# Minibinder variants against a Holliday junction resolvase

The target is the Holliday junction resolvase of Phrappuccinovirus, or possibly one domain of it.

Target sequence: MKHWEEHEGFVNEYLGISGTPASGSQWHAEGDGVDNRHPDEAVFPLIVDCKLTEKKSFSLKAQVLEQWHQKAMLLGKRFAMPIRFWKPGSRVYADYILVGLPDFKEVLDAARQHWAHERGQS

Starting binder: SKKAKKKKKKALKKILKIYKKVLKKAIKKAKKKGKGKSLKEKKKIARKIIKKEIKNFVKQVKKVPNVSKKQASNSTKLVAKEALYKVEQALASQ

Modelled complex:
Amino acid sequence: MKHWEEHEGFVNEYLGISGTPASGSQWHAEGDGVDNRHPDEAVFPLIVDCKLTEKKSFSLKAQVLEQWHQKAMLLGKRFAMPIRFWKPGSRVYADYILVGLPDFKEVLDAARQHWAHERGQS
Amino acid sequence: SKKAKKKKKKALKKILKIYKKVLKKAIKKAKKKGKGKSLKEKKKIARKIIKKEIKNFVKQVKKVPNVSKKQASNSTKLVAKEALYKVEQALASQ
Repeated sequence: MKHWEEHEGFVNEYLGISGTPASGSQWHAEGDGVDNRHPDEAVFPLIVDCKLTEKKSFSLKAQVLEQWHQKAMLLGKRFAMPIRFWKPGSRVYADYILVGLPDFKEVLDAARQHWAHERGQS
Repeated sequence: SKKAKKKKKKALKKILKIYKKVLKKAIKKAKKKGKGKSLKEKKKIARKIIKKEIKNFVKQVKKVPNVSKKQASNSTKLVAKEALYKVEQALASQ
């Protein structure tokens, strides 16, 4: 199995999303992973575009991020870009995720509300 | 199927076009009404304008073929949030 396929598989499993049939897929409109596990009840559904690099840095273009964000928004989903840094011959990974600031703020507000409730309202 | 995927792509392009026009109009209106206003007043103006403009977005998206009601509803929620964010940023940089 190729390293990029392993990365996509890990991301999909870890985030609780299903892979598109994208690794042999006819069409790439939905990205590398789509939140379809509970199609009628998906909450905060994601579209992901996974990036894997052997380098110590990763280059991003604002236009590419904007296009992904707009596509996700129009599909009623949230864009995220999981980024994995790795060394050839190693199974030690550094995993990060890029998300739009407004989407992260929404997640952060919800998480803070939850933890404030657990502490202050018991 | 290849035909179903092509129809989906066409629908997304049409919705994107509608969104861009609605956003451009919302920003233009907001800048006119928000000129010389406080940040608090600018946020109120942005919310009021987006509330109106999102109704226009919904009306136009309903005319796009091959868009389910669930997809339109979910996208409308996110479009409203995104448009509000962008209008607020445009007013803050005024």

All structures and changes in binding described here are computational predictions, not measurements.

## Helix 3 and its neighbours

K70L is predicted to be neutral. The binder's Lys70, on helix 3, forms a salt bridge with target Asp40, which leucine only grazes. That charge pair seems dispensable, and the starting design is kept.

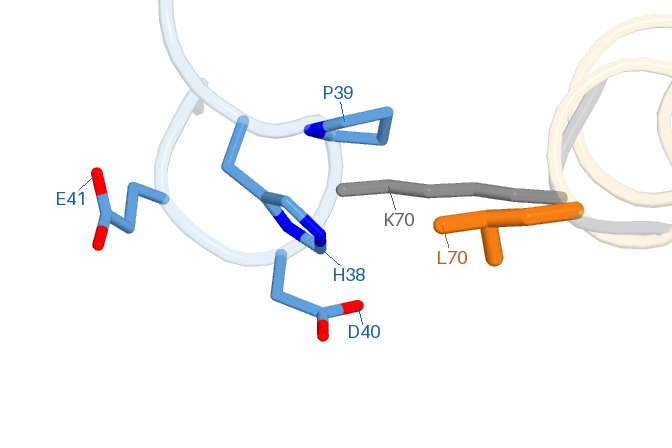
K70L, with the old side chain in gray, the new one in orange, and target His38, Pro39, Asp40 and Glu41 in blue. Each close-up shows one of several predicted models, with close polar atoms joined by dashes; some don't hold up in repeat predictions, and the text doesn't count them.

N74L with K86A is expected to reduce affinity. On binder helix 3, Asn74 merely brushes target Gly76, while Lys86 pairs with target Glu66. Alanine cannot make that salt bridge, a possible cause, but the variant has no reliably modelled binding position in which to check.

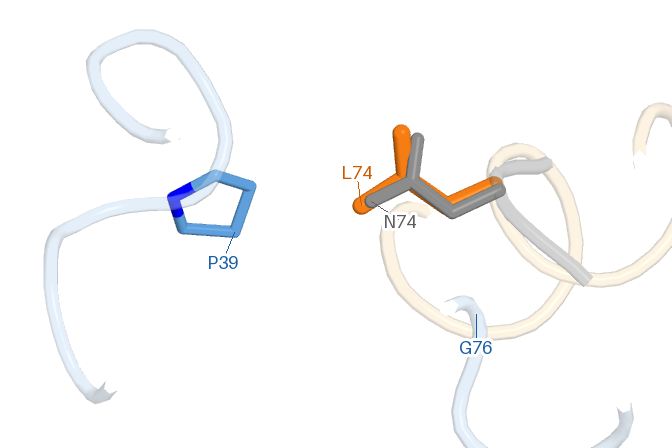
N74L beside target Pro39 and Gly76.

Predicted affinity also decreases with L12I and K86D. Leu12, on binder helix 1, rests against target Leu74 and Leu75, and isoleucine would reshape that hydrophobic contact. Aspartate at binder position 86 would put one acid near another, target Glu66. Either could hurt, though the new complex is too uncertain to interpret.

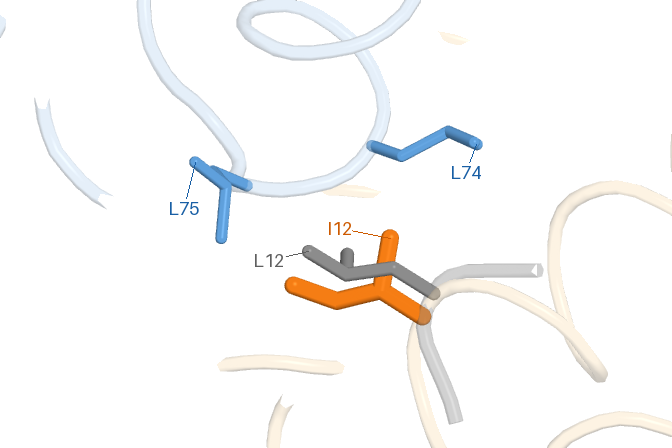
L12I next to target Leu74 and Leu75.

The helix 3 pair S75R and L78F is predicted to be deleterious. Binder Ser75 sits against target Leu74, and binder Leu78 lies over target Met73, Gly76, Lys77 and Arg78. No dependable arrangement emerges for the variant, but both mutations add bulk where the chains already meet, so crowding is plausible.

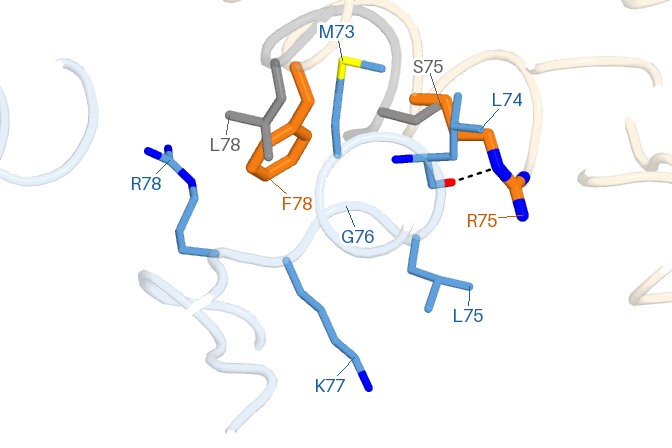
L78F and S75R against the target stretch from Met73 to Arg78.

K81H, on its own, lowers predicted affinity. Lys81 of binder helix 3 lies near the like charge of target Arg78 but also forms a salt bridge with target Glu106. The variant cannot be placed with confidence; presumably a shorter, mostly uncharged histidine gives up more attraction than it relieves repulsion.

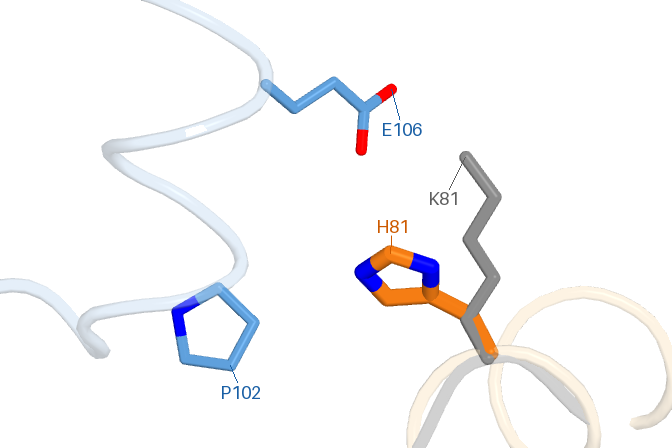
K81H near target Pro102 and Glu106.

Together, L16V, S75W, E82W and Y85M are expected to reduce affinity. In the starting binder, Leu16 on helix 1 contacts target Gln70 and Leu74, and Ser75 also meets that leucine. Binder Glu82 hydrogen-bonds to target His69 and touches Met73, while binder Tyr85 covers target Pro102. Without a trustworthy model of the new contacts, no single mutation can be blamed.

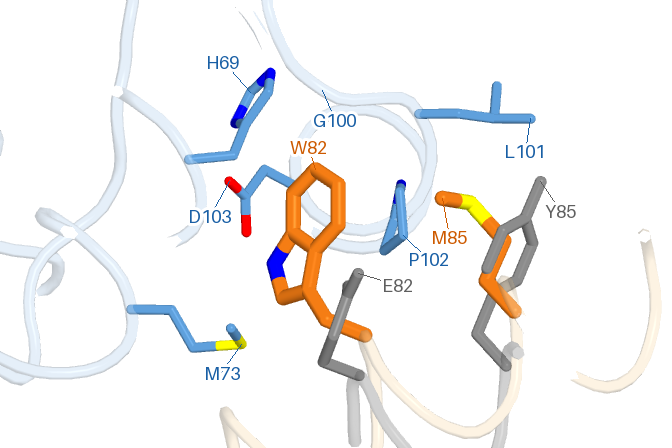
E82W and Y85M with target His69, Met73 and Gly100 through Asp103.

L16G with L78G is predicted to be neutral, and neither is kept. Most of the packing by these two binder leucines disappears, as do the contacts of binder Leu12 with target Leu74 and binder Lys86 with target Glu66. However, binder Gln71 and Ser75 gain hydrogen bonds to the backbone of target Leu74, which may compensate.

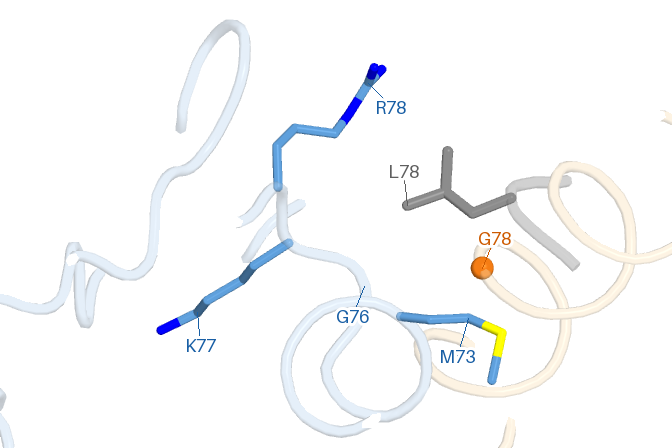
L78G opposite target Met73, Gly76, Lys77 and Arg78.

## Helix 2

K48E leaves predicted affinity essentially unchanged. Neither lysine nor glutamate at this position on binder helix 2 makes lasting contact with the target, which probably explains why the charge reversal is tolerated. The starting sequence is still the best design so far.

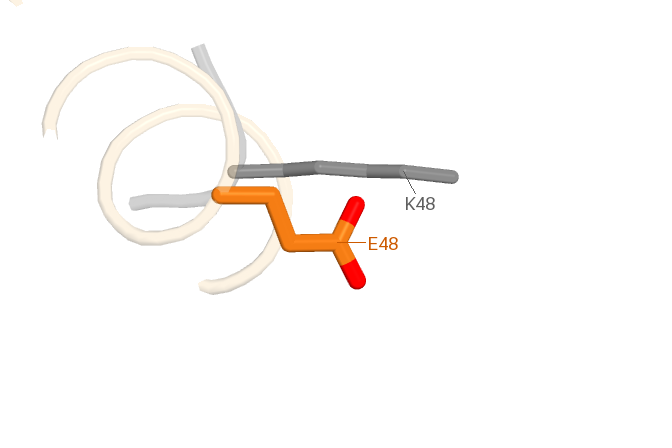
K48E, with no target residue close enough to be shown.

## The target surface from His69 to Pro102

E82W with A83L is expected to enhance affinity greatly, and this variant becomes the best design so far. Binder Glu82 reaches only target His69 and Met73. Tryptophan gives up the hydrogen bond to His69 but still lies against both residues, extends across target Gly100, Pro102 and Asp103, and hydrogen-bonds to Asp103. Nearby, binder Lys81 gains contact with target Pro102 and a salt bridge with Asp103, and binder Tyr85 reaches target Leu101.

An indole suits such a site, offering a broad nonpolar face and a hydrogen-bond donor. Binder position 83 makes no persistent target contact before or after, so Trp82 is the likelier contributor. It is not tested alone, however, and it also appears in the deleterious four-mutation variant above; Leu83 could help by stabilizing the binder's fold.

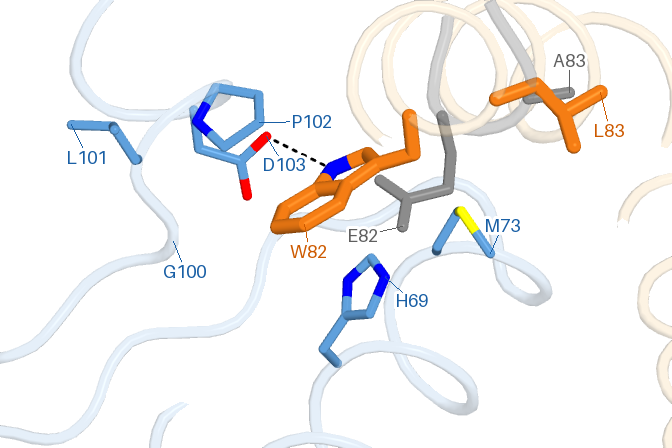
E82W and A83L with target His69, Met73 and Gly100 through Asp103.

On this new background, I15L, L16I, L78F and Y85W decrease predicted affinity. Binder position 15 keeps its contact with target Leu74, but Ile16 loses target Gln70, Phe78 loses target Lys77, and Trp85 loses target Leu101. Binder Phe57 takes over from Leu12 against target Leu74, and Trp82 no longer hydrogen-bonds to target Asp103. These chemically conservative mutations seem to add up to a poorer fit.

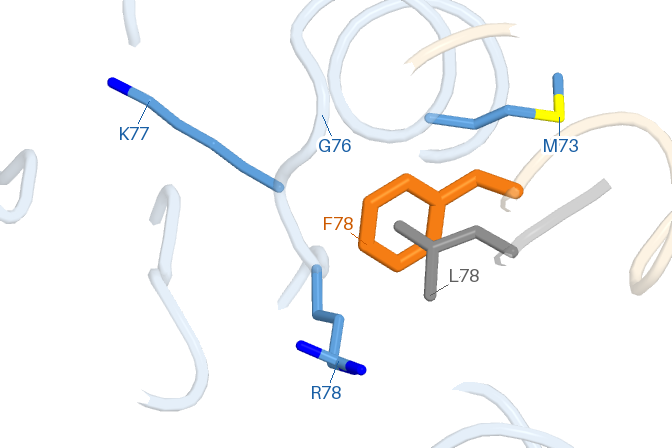
L78F beside target Met73, Gly76, Lys77 and Arg78.

L12I with W82Y is predicted to be deleterious. Binder Ile12 holds on to target Leu75 but not Leu74. Binder Tyr82 preserves the hydrogen bond to target Asp103, yet its smaller ring misses Gly100. The links from binder Lys81 to target Asp103 and from binder Tyr85 to target Leu101 also go. Ring coverage may matter beyond the hydrogen bond, although L12I could share the responsibility.

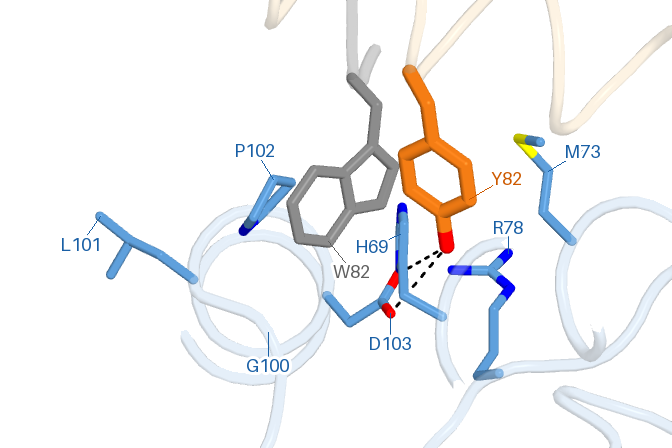
W82Y among target His69, Met73, Arg78 and Gly100 through Asp103.

## Target Trp27 and the charged margins

Predicted affinity increases with K9E, K52A, Q60E and A72L, and all four are carried forward. Only Glu9, on binder helix 1, gains a contact, against target Trp27, and it does not persist in later models. Binder positions 52 and 60 on helix 2 and 72 on helix 3 have no stable target contact in either form. Trimming the positive charge of this lysine-rich binder or steadying its helices might help, but the contacts do not settle the cause.

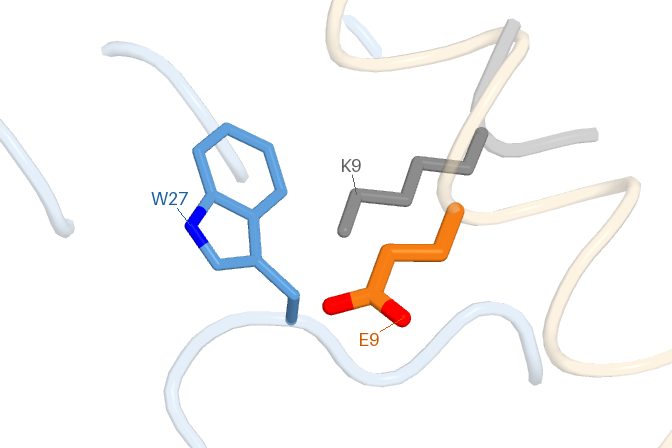
K9E next to target Trp27.

The combination of K31L, K81R, W82Y and K86Y is expected to reduce affinity sharply. Binder position 31, on helix 1, stays off the interface. Binder Arg81 retains the salt bridges with target Asp103 and Glu106 and hydrogen-bonds to the backbone of Pro102. The likelier costs lie elsewhere in the binder: Tyr86 forfeits the salt bridge with target Glu66, Tyr82 again misses target Gly100, and Tyr85 again leaves target Leu101.

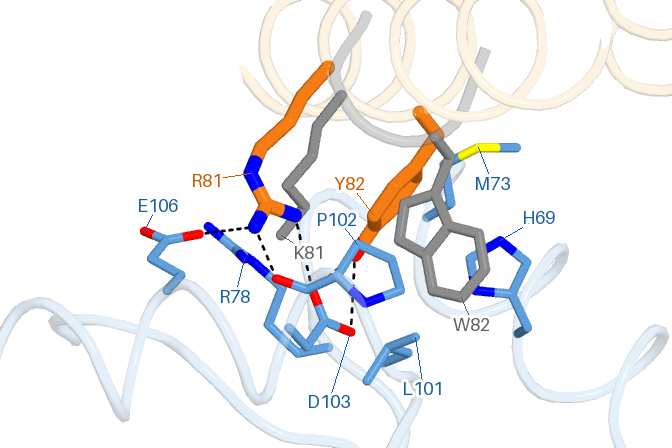
W82Y and K81R with target residues including His69, Arg78, Pro102, Asp103 and Glu106.

## Around target Met73 and Leu74

I15M is predicted to be beneficial and joins the best design so far. Both side chains, on binder helix 1, contact target Leu74. With methionine, binder Phe57 also meets that leucine, binder Gln71 hydrogen-bonds to its backbone, and binder Lys70 settles against target Asp40. A flexible, unbranched side chain may let the surrounding helices seat more closely.

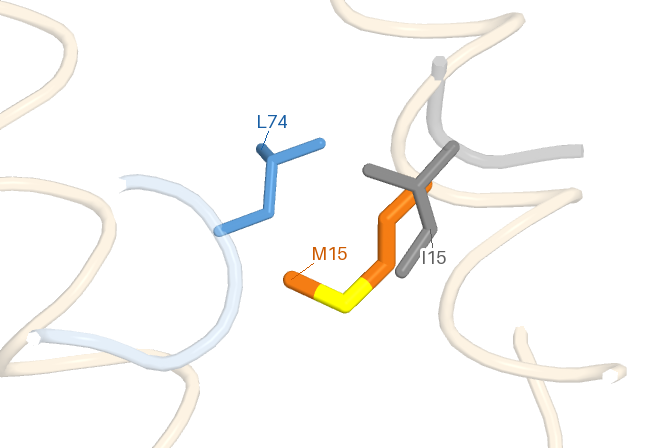
I15M against target Leu74.

Predicted affinity decreases steeply with K5Y, K70H, Q71D and V79W. Binder Tyr5 still lies on target Trp27, and binder Trp79 keeps valine's contact with target Met73 while adding a hydrogen bond to its backbone. But binder His70 loses target Asp40, and binder Asp71 loses both target Leu75 and the hydrogen bond to the Leu74 backbone. Binder Phe57 also leaves target Leu74. Aspartate is shorter than glutamine and lacks its amide donor, which may explain part of the drop.

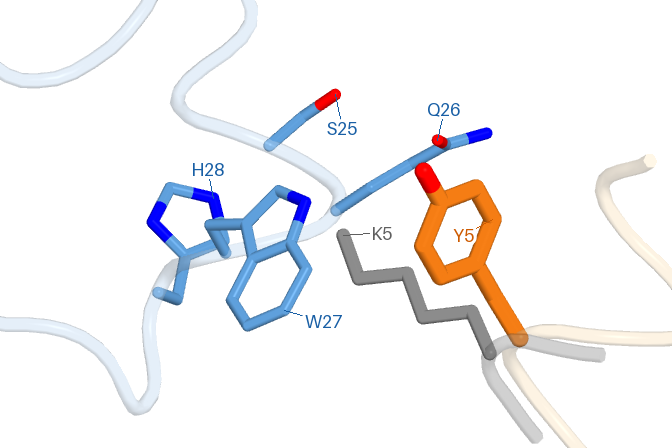
K5Y beside target Ser25, Gln26, Trp27 and His28.

A variant carrying E9N, L12Y, L16A and N74H is predicted to be strongly deleterious. Binder position 9 has no lasting contact either way, and binder position 74 stays on target Gly76. On helix 1, however, Tyr12 keeps target Lys71 and Leu74 but loses Leu75, while Ala16 loses target Gln70 and scarcely reaches Leu74. Binder Lys70 and Gln71 lose packing too. A disrupted hydrophobic patch is a reasonable reading, though the earlier neutral variant containing L16G cautions against blaming alanine alone.

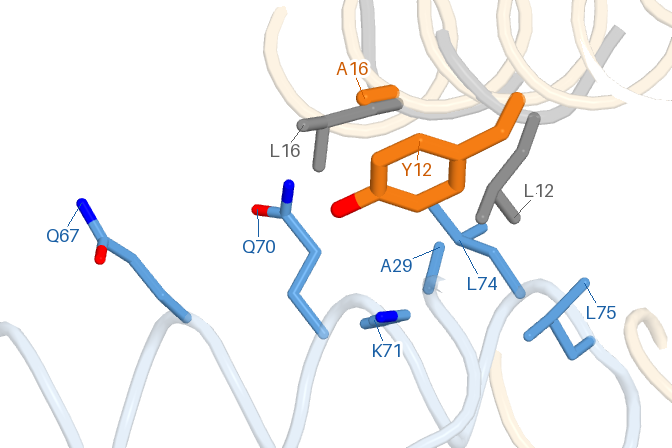
L12Y and L16A with target residues including Gln70, Lys71, Leu74 and Leu75.

Y19S is expected to reduce affinity. The ring of Tyr19, on binder helix 1, spans target Gln70 and Met73, whereas serine only skims Met73. Binder Leu12, Lys70 and Gln71 each lose a contact as well, suggesting that the ring both covers the target helix and helps position the binder.

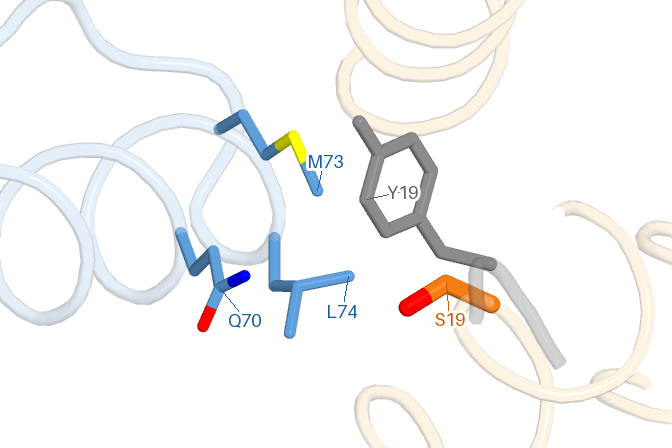
Y19S facing target Gln70, Met73 and Leu74.

## The target loop at Gly76 and Lys77

L78F alone causes a large decrease in predicted affinity. Like leucine, the binder's phenylalanine touches target Met73, Gly76 and Arg78, but it loses Lys77. Further away, binder Leu12 leaves target Lys71, binder Lys70 leaves target Asp40, and binder Gln71 loses its hydrogen bond to target Leu74. Since glycine is tolerated here in an earlier double mutant, the trouble is probably a bulky, rigid ring displacing helix 3.

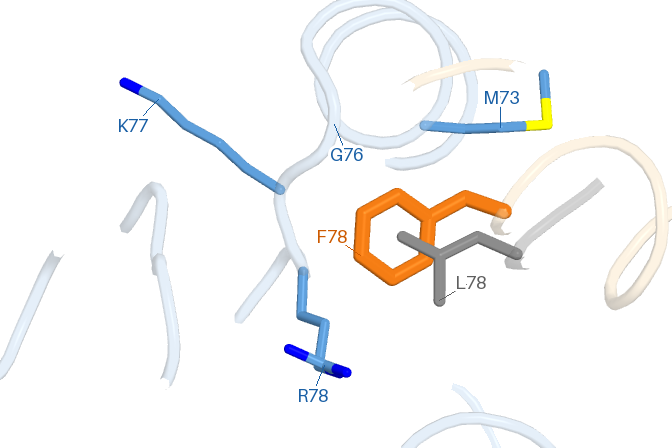
L78F over target Met73, Gly76, Lys77 and Arg78.

K5T, K8R, Y19I and L78E together are predicted to be highly deleterious. In the best design so far, Lys5 rests on target Trp27, Lys8 has no consistent contact, and Tyr19 and Leu78 both touch target Met73. Removing the ring at 19 and putting a charge at the closely packed position 78 could both be costly, but the variant's placement is too uncertain to tell.

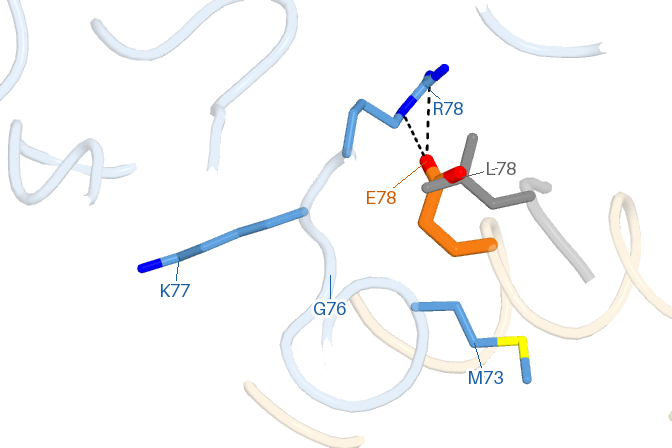
L78E near target Met73, Gly76, Lys77 and Arg78.

## The whole interface

The best design overall carries K9E, I15M, K52A, Q60E, A72L, E82W and A83L, and its predicted affinity is far higher than that of the starting binder.

Its sequence: SKKAKKKKEKALKKMLKIYKKVLKKAIKKAKKKGKGKSLKEKKKIARKIIKAEIKNFVKEVKKVPNVSKKQLSNSTKLVAKWLLYKVEQALASQ

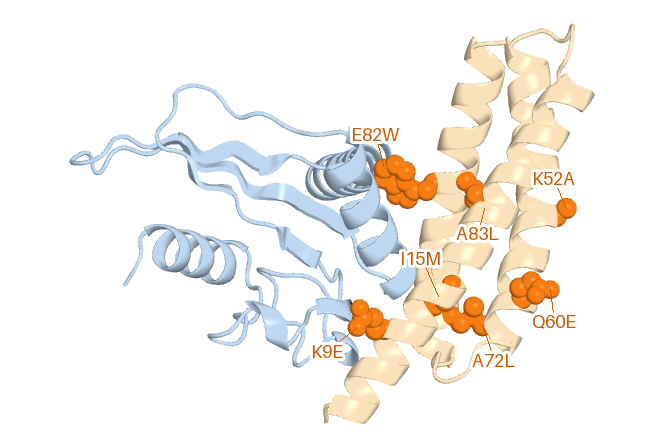
The final complex, with the target in pale blue, the binder in pale orange, and side chains that differ from the start as orange spheres.

The predictions favor a binder that covers two neighbouring target patches. The first, around target Met73, Leu74 and Leu75, takes well-fitted, largely nonpolar side chains: binder Leu12, Leu16 and Val79, a flexible Met15, the rings of Tyr19 and Phe57, and Leu78 against the adjoining loop. Binder Gln71 adds a hydrogen bond to the target backbone.

At the second, between target His69 and the Gly100 to Asp103 segment, they favor a broad aromatic with a hydrogen-bond donor at binder position 82, with Tyr85 alongside. Tryptophan appears preferable to tyrosine at 82, although each comparison includes other mutations. Positive side chains at binder positions 81 and 86 complement the target's Asp103, Glu106 and Glu66.

The clearest things to avoid in the binder, each predicted to reduce affinity on its own, are phenylalanine at 78, serine at 19 and histidine at 81. Combined mutations argue more tentatively against replacing Leu12, Gln71 or Lys86.